Biochemist: The target is a DinB-like domain-containing protein from Acidobacteriota: MQPGDSGRLQAAIALLEKTPKLLETLLEGVSEETFTWKPAPDRWSIAEVLKHLLGIDGVYTARAQRMLIEESPKFEKYDPAAASSETHSLRHSGEDDLVAFVEARGGTVAFLSMLPPSAGQRSAQHAEIGKFTLSEMLHEWANHDLGHLRQIAELFRAREFYLYAGSFQKYSNPKP

The starting design is a 75-residue minibinder: GVEEIRRLVRKLERIAEQLSEEDFYRGLEEVLELLRAEKFPSAEYQQRVLSEFFKGMRRVLQRVEEKEAREAARQ

Predicted starting complex, target first:
């Protein structure tokens, strides 16, 4: 099975659609303390990961839109620190961050799902990556979702379950 | 121009329940061709215009799909 065909485009979109559903299920009933807990001052909380995912939706949607109308547009490196500073300026609960991401991703998937299969062949340039296609960008977007879903699951595990597992903690190597 | 594209999207919204999916994709391609021909004064203006028109086309498709779902349910 070859990456980049029309079936691959739909597979990536399908994963992007699942992410908000998985997160809603995983994080249902989670306390604000757990949403905002940071394992270290330089490590993200669940809420901060959600804000990052929301910011990525904006960036990748804008890139996809340009790729549909421009011949091989050139993109600069995304700076999560700069984007995070602007998206995190407002005080919101972690549940608000989840709702915001779910709503944004709904719009994202609706946009992506209306695209014809040929859209996957549209190309762009990135200073660090070189040439890539819309299909490849969507696959990386799905990879990115899964990486952060794992990160969120590890934060939840570390905060809510590992600490109370008693003698079973010895099975965690490396520890959370 | 941008106003011409806006009129096209508004027309498609007005008649959305009369459109097949094939009609929708013809309309989408026309919007894309007009956008590809447009020259934008800044990247920020381009982003706002693209966001506006893709949101509009999303609304058109939603209504097309809802209409077709209702028609399928009546069979």

Where do they meet?

Structural biologist: The binder's second and third helices lie against a largely helical patch of the target, where Leu68, Ile69, Ala110, Phe111 and Met114 offer nonpolar surface beside polar Gln65, Arg66 and Glu70. Every structure and binding outcome here comes from computation rather than experiment. Each mutant is compared with the template, the best design so far.

Biochemist: Would you expect arginine 36 to isoleucine, in helix 2, to loosen the binder's hold?

Structural biologist: Arg36 hydrogen-bonds to the target's Leu68 backbone and rests against Ile69, despite the like charge of nearby Arg122. Yes, the predicted hold loosens greatly. No reliable pose emerges, perhaps because isoleucine's side chain cannot donate that bond.

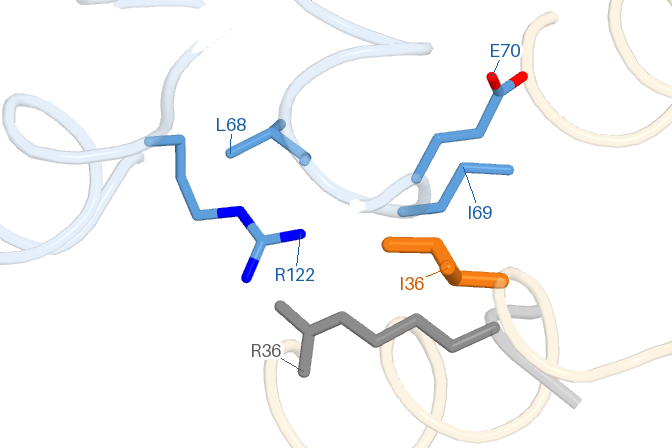
Arginine 36 to isoleucine, overlaid on the earlier pose, with the old side chain gray, the new orange, and target Leu68, Ile69, Glu70 and Arg122 blue. Dashes in these pictures mark polar contacts in a single prediction; the text follows the consensus of the predictions, so the two can differ.

Biochemist: What's the binding outcome of arginine 58 to asparagine, where helix 3 meets target Ala110?

Structural biologist: A predicted improvement, making this the template. Asn58 keeps that contact and hydrogen-bonds to Ala110's backbone. A shorter side chain may fit more comfortably here.

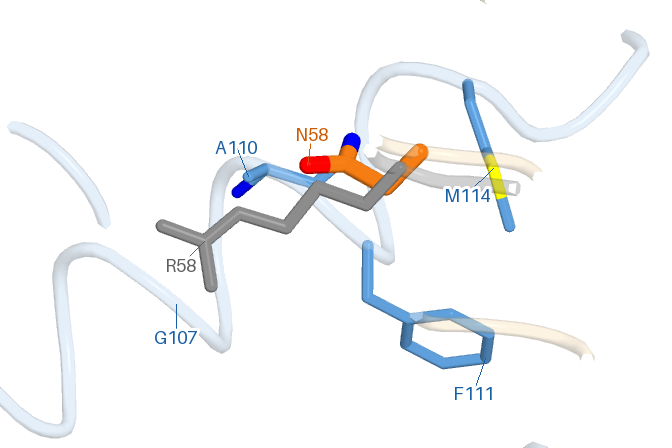
Arginine 58 to asparagine, beside target Gly107, Ala110, Phe111 and Met114.

Biochemist: Gln47, in binder helix 3, only grazes target Ala62. Would glutamine 47 to leucine destabilise the complex?

Structural biologist: Yes, the modelled complex is severely destabilised, with no dependable arrangement. So faint a contact doesn't explain that.

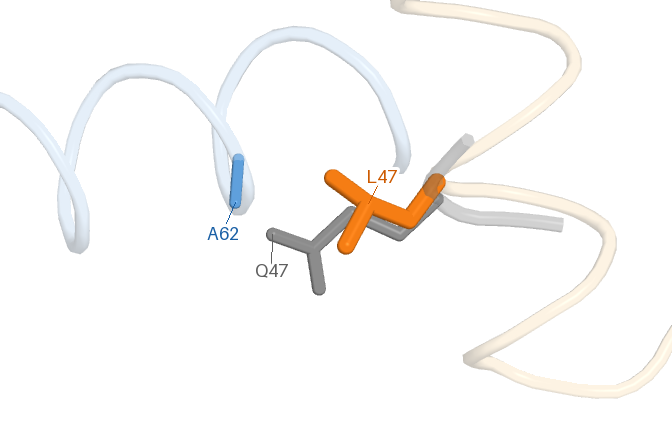
Glutamine 47 to leucine, overlaid on the earlier pose near target Ala62.

Biochemist: What would you anticipate from leucine 28 to tryptophan together with leucine 61 to glutamate?

Structural biologist: Leu28, in helix 2, brushes target Met114 and Pro116, while Leu61, in helix 3, leans on Met114. The prediction is a decline. Trp28 packs against both and hydrogen-bonds to Met114's backbone, but binder Asn58 loses its hydrogen bond. Glu61 still meets Met114, where its charge may be unwelcome, though neither edit can be blamed alone.

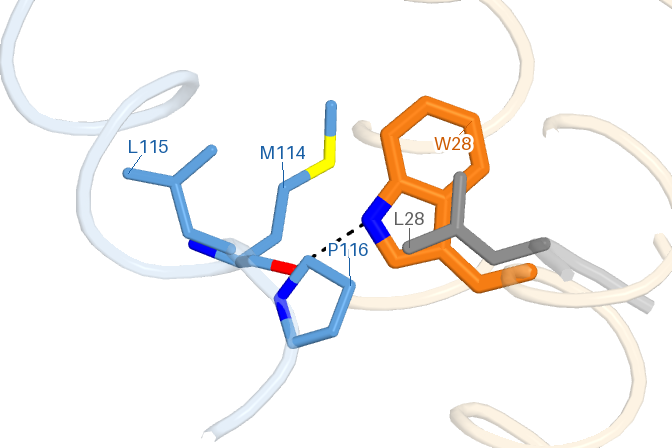
Leucine 28 to tryptophan, with target Met114, Leu115 and Pro116.

Biochemist: I only have budget for mutants that improve binding. Does glutamate 65 to lysine qualify?

Structural biologist: Binder Glu65, in helix 3, has no lasting target contact. The edit doesn't qualify; predicted binding is about flat. Lysine finds no partner either, probably why reversing the charge matters little.

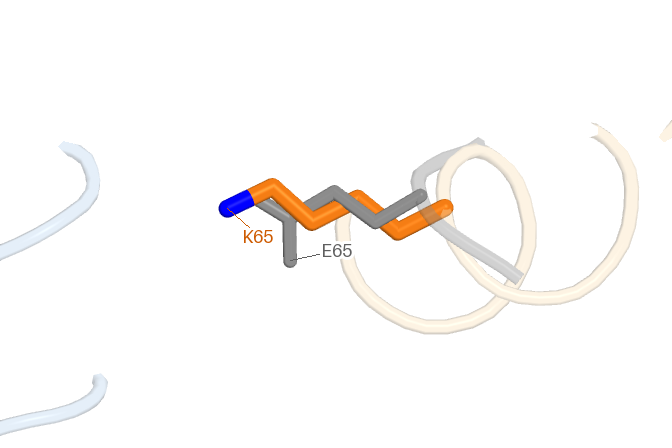
Glutamate 65 to lysine, with no target residue close enough to draw.

Biochemist: Would phenylalanine 24 to isoleucine loosen the hold? That helix 2 ring lies against target Met114.

Structural biologist: Yes, the computed hold loosens sharply. Ile24 loses steady contact, although binder Tyr25 and Leu28 settle against Met114, and Asn58's hydrogen bond moves to target Phe111. Isoleucine probably lacks the ring's reach.

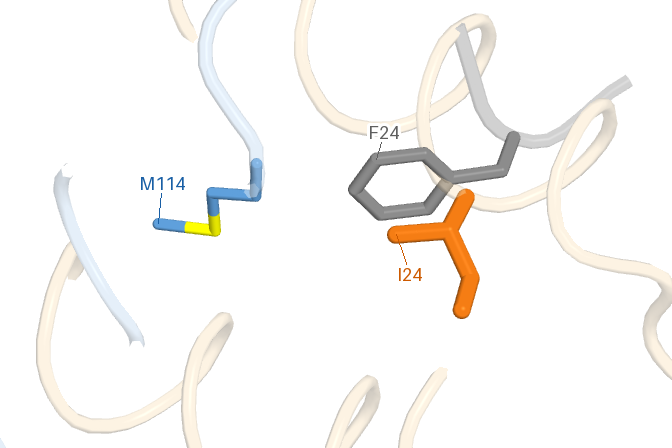
Phenylalanine 24 to isoleucine, near target Met114.

Biochemist: Binder Met57 touches that same methionine from helix 3. What's the outcome of methionine 57 to isoleucine?

Structural biologist: A large predicted reduction in binding, with no convincing pose. A stiffer, branched side chain may be unable to mould itself against Met114.

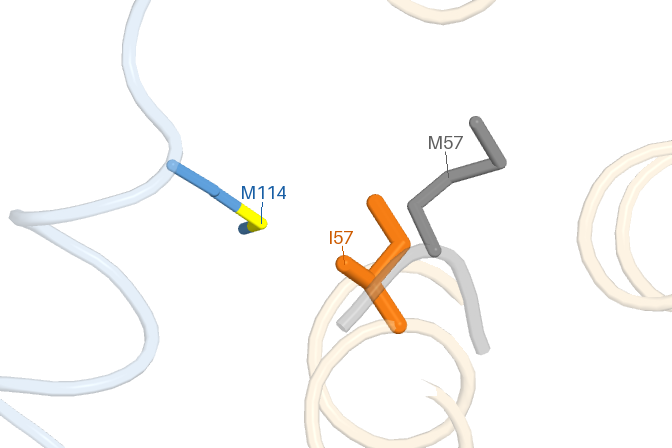
Methionine 57 to isoleucine, near target Met114.

Biochemist: Would leucine 61 to proline, at another contact with target Met114, destabilise the complex?

Structural biologist: Yes, it is predicted to. That contact and binder Asn58's hydrogen bond disappear, although Tyr25 picks up target Pro117. Proline lacks a backbone amide hydrogen and probably disturbs helix 3.

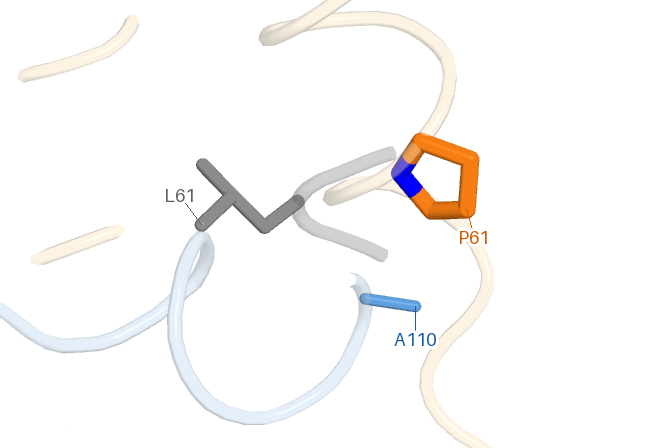
Leucine 61 to proline near target Ala110, with the old binder overlaid on the new pose.

Biochemist: In helix 3, Leu50 nestles against target Gln65, Arg66 and Ile69. What would you anticipate from leucine 50 to threonine?

Structural biologist: A steep decline in predicted binding. Thr50 keeps Gln65 and Ile69 but loses Arg66, and binder Asn58 parts from target Ala110. The smaller, more polar side chain likely underfills this spot.

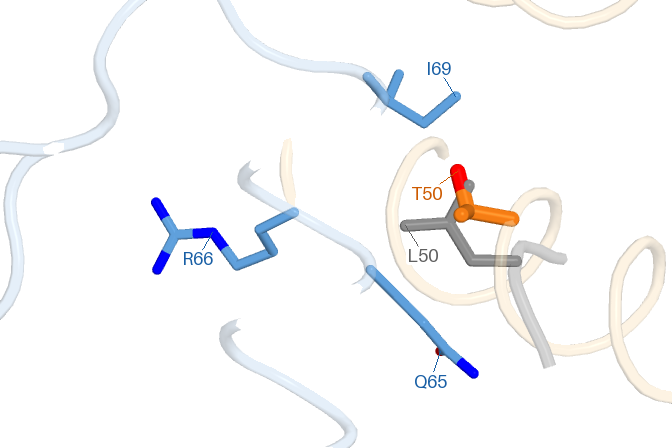
Leucine 50 to threonine, with target Gln65, Arg66 and Ile69.

Biochemist: Does phenylalanine 54 to leucine earn a place in my budget?

Structural biologist: Phe54, in helix 3, spans target Gln65, Leu68, Phe111 and Met114. The edit doesn't qualify; computed binding falls heavily. The binder's placement becomes uncertain, suggesting that leucine cannot replace the broad ring.

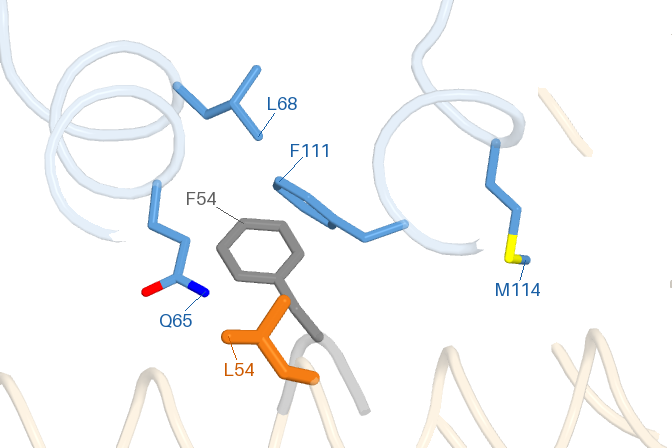
Phenylalanine 54 to leucine, among target Gln65, Leu68, Phe111 and Met114.

Biochemist: Would phenylalanine 54 to tryptophan, combined with glutamine 46 to serine, loosen the hold?

Structural biologist: Phe54 has those same neighbours, while Gln46, also in helix 3, touches target Ile69 and hydrogen-bonds to Glu70. Yes, the predicted hold is far looser, without a trustworthy pose. Tryptophan may crowd the site and serine may fall short of Glu70, but their effects can't be separated.

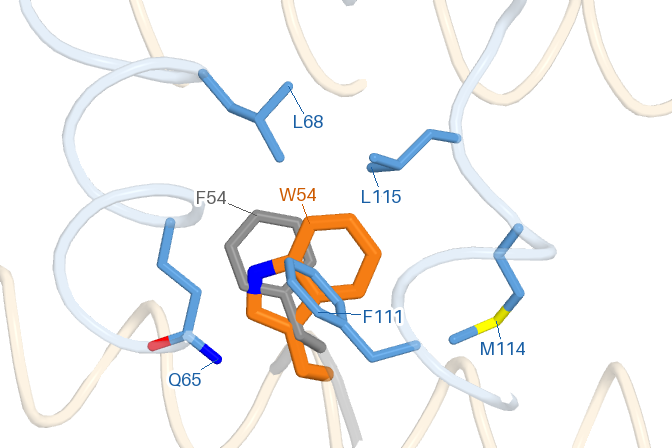
Phenylalanine 54 to tryptophan, among target Gln65, Leu68, Phe111, Met114 and Leu115.

Biochemist: What's the binding outcome of phenylalanine 53 to valine plus asparagine 58 to alanine?

Structural biologist: Both sit in helix 3, where Phe53 makes no persistent target contact and Asn58 bonds to target Ala110's backbone. An improvement is predicted, and both edits enter the template. Val53 stays off the interface, and Ala58 touches Ala110 without the hydrogen bond. That bond appears dispensable, though either edit could supply the gain.

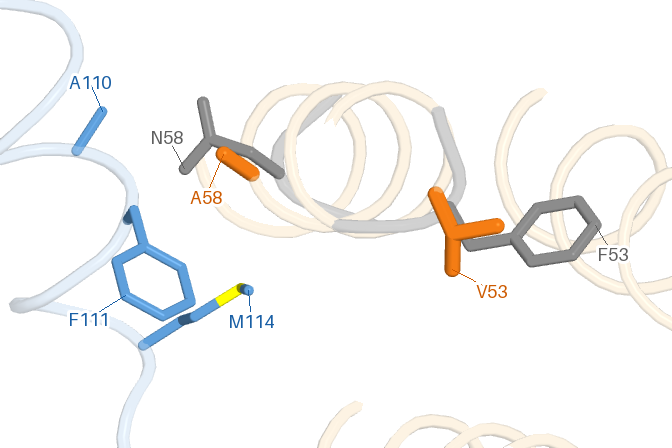
Asparagine 58 to alanine and phenylalanine 53 to valine, with target Ala110, Phe111 and Met114.

Biochemist: Binder Phe54 keeps its contacts in this template. Would phenylalanine 54 to isoleucine destabilise the complex?

Structural biologist: Yes, severely, according to the prediction. Ile54 retains target Gln65, Phe111 and Met114 but misses Leu68, so being hydrophobic seems insufficient without the ring's shape.

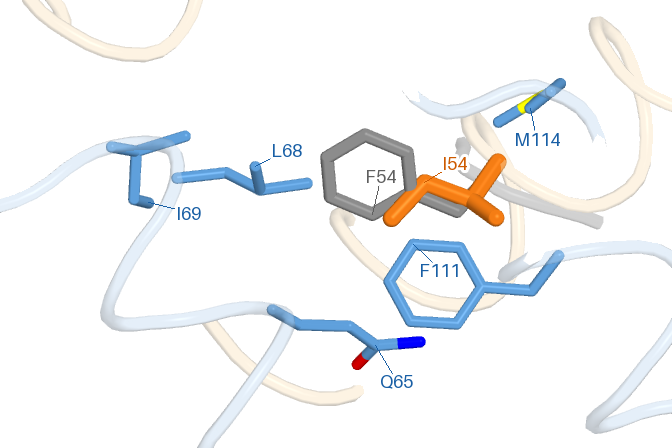
Phenylalanine 54 to isoleucine, among target Gln65, Leu68, Ile69, Phe111 and Met114.

Biochemist: And what would you anticipate from phenylalanine 54 to serine, in that same spot?

Structural biologist: A large decline in modelled binding. Ser54 hydrogen-bonds to target Gln65 and touches Phe111, but loses Leu68 and Met114. The polar bond apparently can't repay the lost packing.

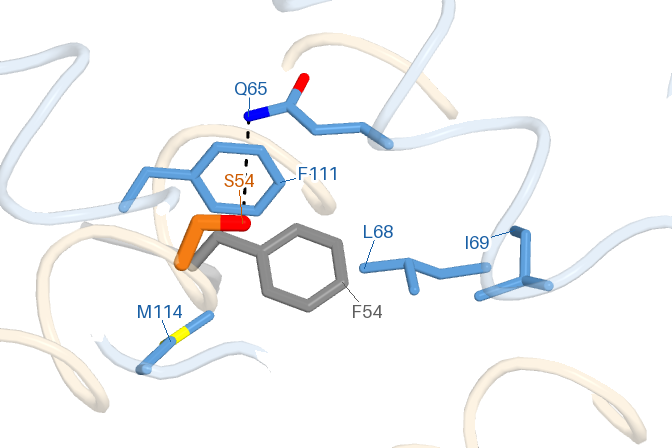
Phenylalanine 54 to serine, among target Gln65, Leu68, Ile69, Phe111 and Met114.

Biochemist: Leu35, in helix 2, presses on target Ile69. Does leucine 35 to valine qualify for my budget?

Structural biologist: It doesn't; expected binding drops a long way. Val35 still touches Ile69, so the contacts offer no clear explanation, though a shorter side chain may pack less snugly.

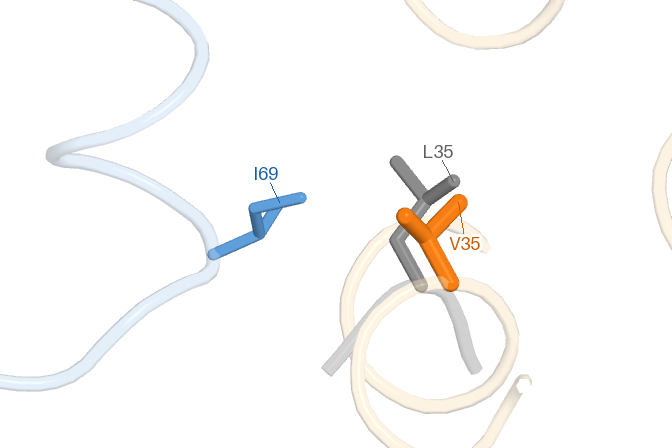
Leucine 35 to valine, beside target Ile69.

Biochemist: Would phenylalanine 54 to leucine with methionine 57 to tyrosine loosen the hold? Both original residues meet target Met114.

Structural biologist: Yes, the predicted hold weakens greatly. Leu54 misses target Leu68, and Tyr57 only skims Met114. Binder Tyr25 gains contacts with target Ser113, Leu115 and Pro117, but the bond to Glu70 and the packing against Ala110 go. Leu54 alone was costly earlier, so losing that ring may be explanation enough.

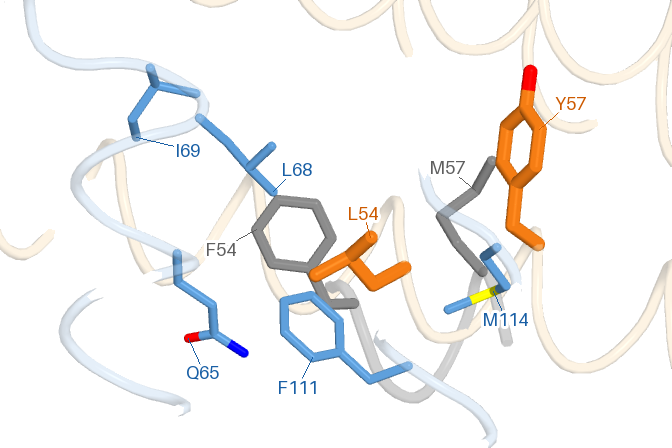
Phenylalanine 54 to leucine and methionine 57 to tyrosine, with target Gln65, Leu68, Ile69, Phe111 and Met114.

Biochemist: What's the outcome of phenylalanine 24 to isoleucine on the current template, where the ring still meets target Met114?

Structural biologist: Again a large predicted reduction, now with no settled pose. The ring seems to matter in both backgrounds.

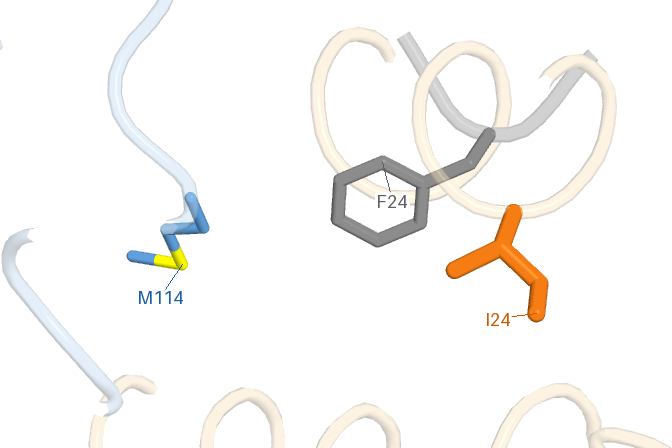
Phenylalanine 24 to isoleucine, near target Met114.

Biochemist: Would leucine 61 to tyrosine destabilise the complex, given that leucine's contact with target Met114?

Structural biologist: No, the complex is predicted to be stabilised, and this becomes the template. Tyr61 keeps Met114 and also reaches target Ser113, probably because its ring covers more surface.

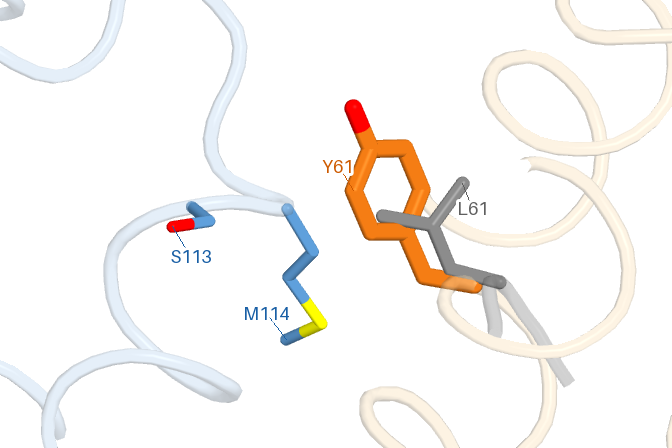
Leucine 61 to tyrosine, beside target Ser113 and Met114.

Biochemist: Which design is best overall?

Structural biologist: The one carrying phenylalanine 53 to valine, arginine 58 to alanine by way of asparagine, and leucine 61 to tyrosine. It is predicted to bind far better than the start, with a confidently modelled interface: GVEEIRRLVRKLERIAEQLSEEDFYRGLEEVLELLRAEKFPSAEYQQRVLSEVFKGMARVYQRVEEKEAREAARQ

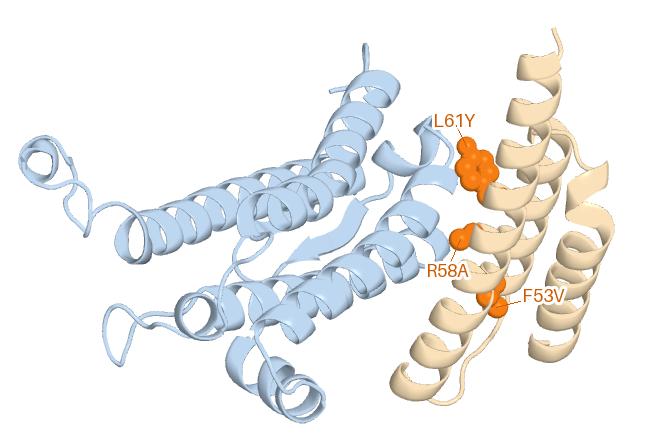
The final complex, with the target pale blue, the binder pale orange and side chains that differ from the start as orange spheres.

Biochemist: So what does this target want from a binder?

Structural biologist: The predictions favor closely fitted nonpolar packing around target Met114 and Ile69. Binder Phe54 bridges the Gln65 and Leu68 side of the site to Phe111 and Met114, and every mutant replacing it fares far worse. Around Met114, they favor aromatic rings at binder positions 24 and 61 and flexible methionine at 57. Against Ile69, they favor leucines at binder positions 35 and 50.

Among the binder's polar residues, keep Arg36 for the target's Leu68 backbone, probably Gln46 for target Glu70, and Gln47, though its role is unclear. A short side chain seems to suit position 58, opposite target Ala110. Avoid proline at 61, and avoid trading the main packing residues for smaller or beta-branched ones, even when they are just as hydrophobic.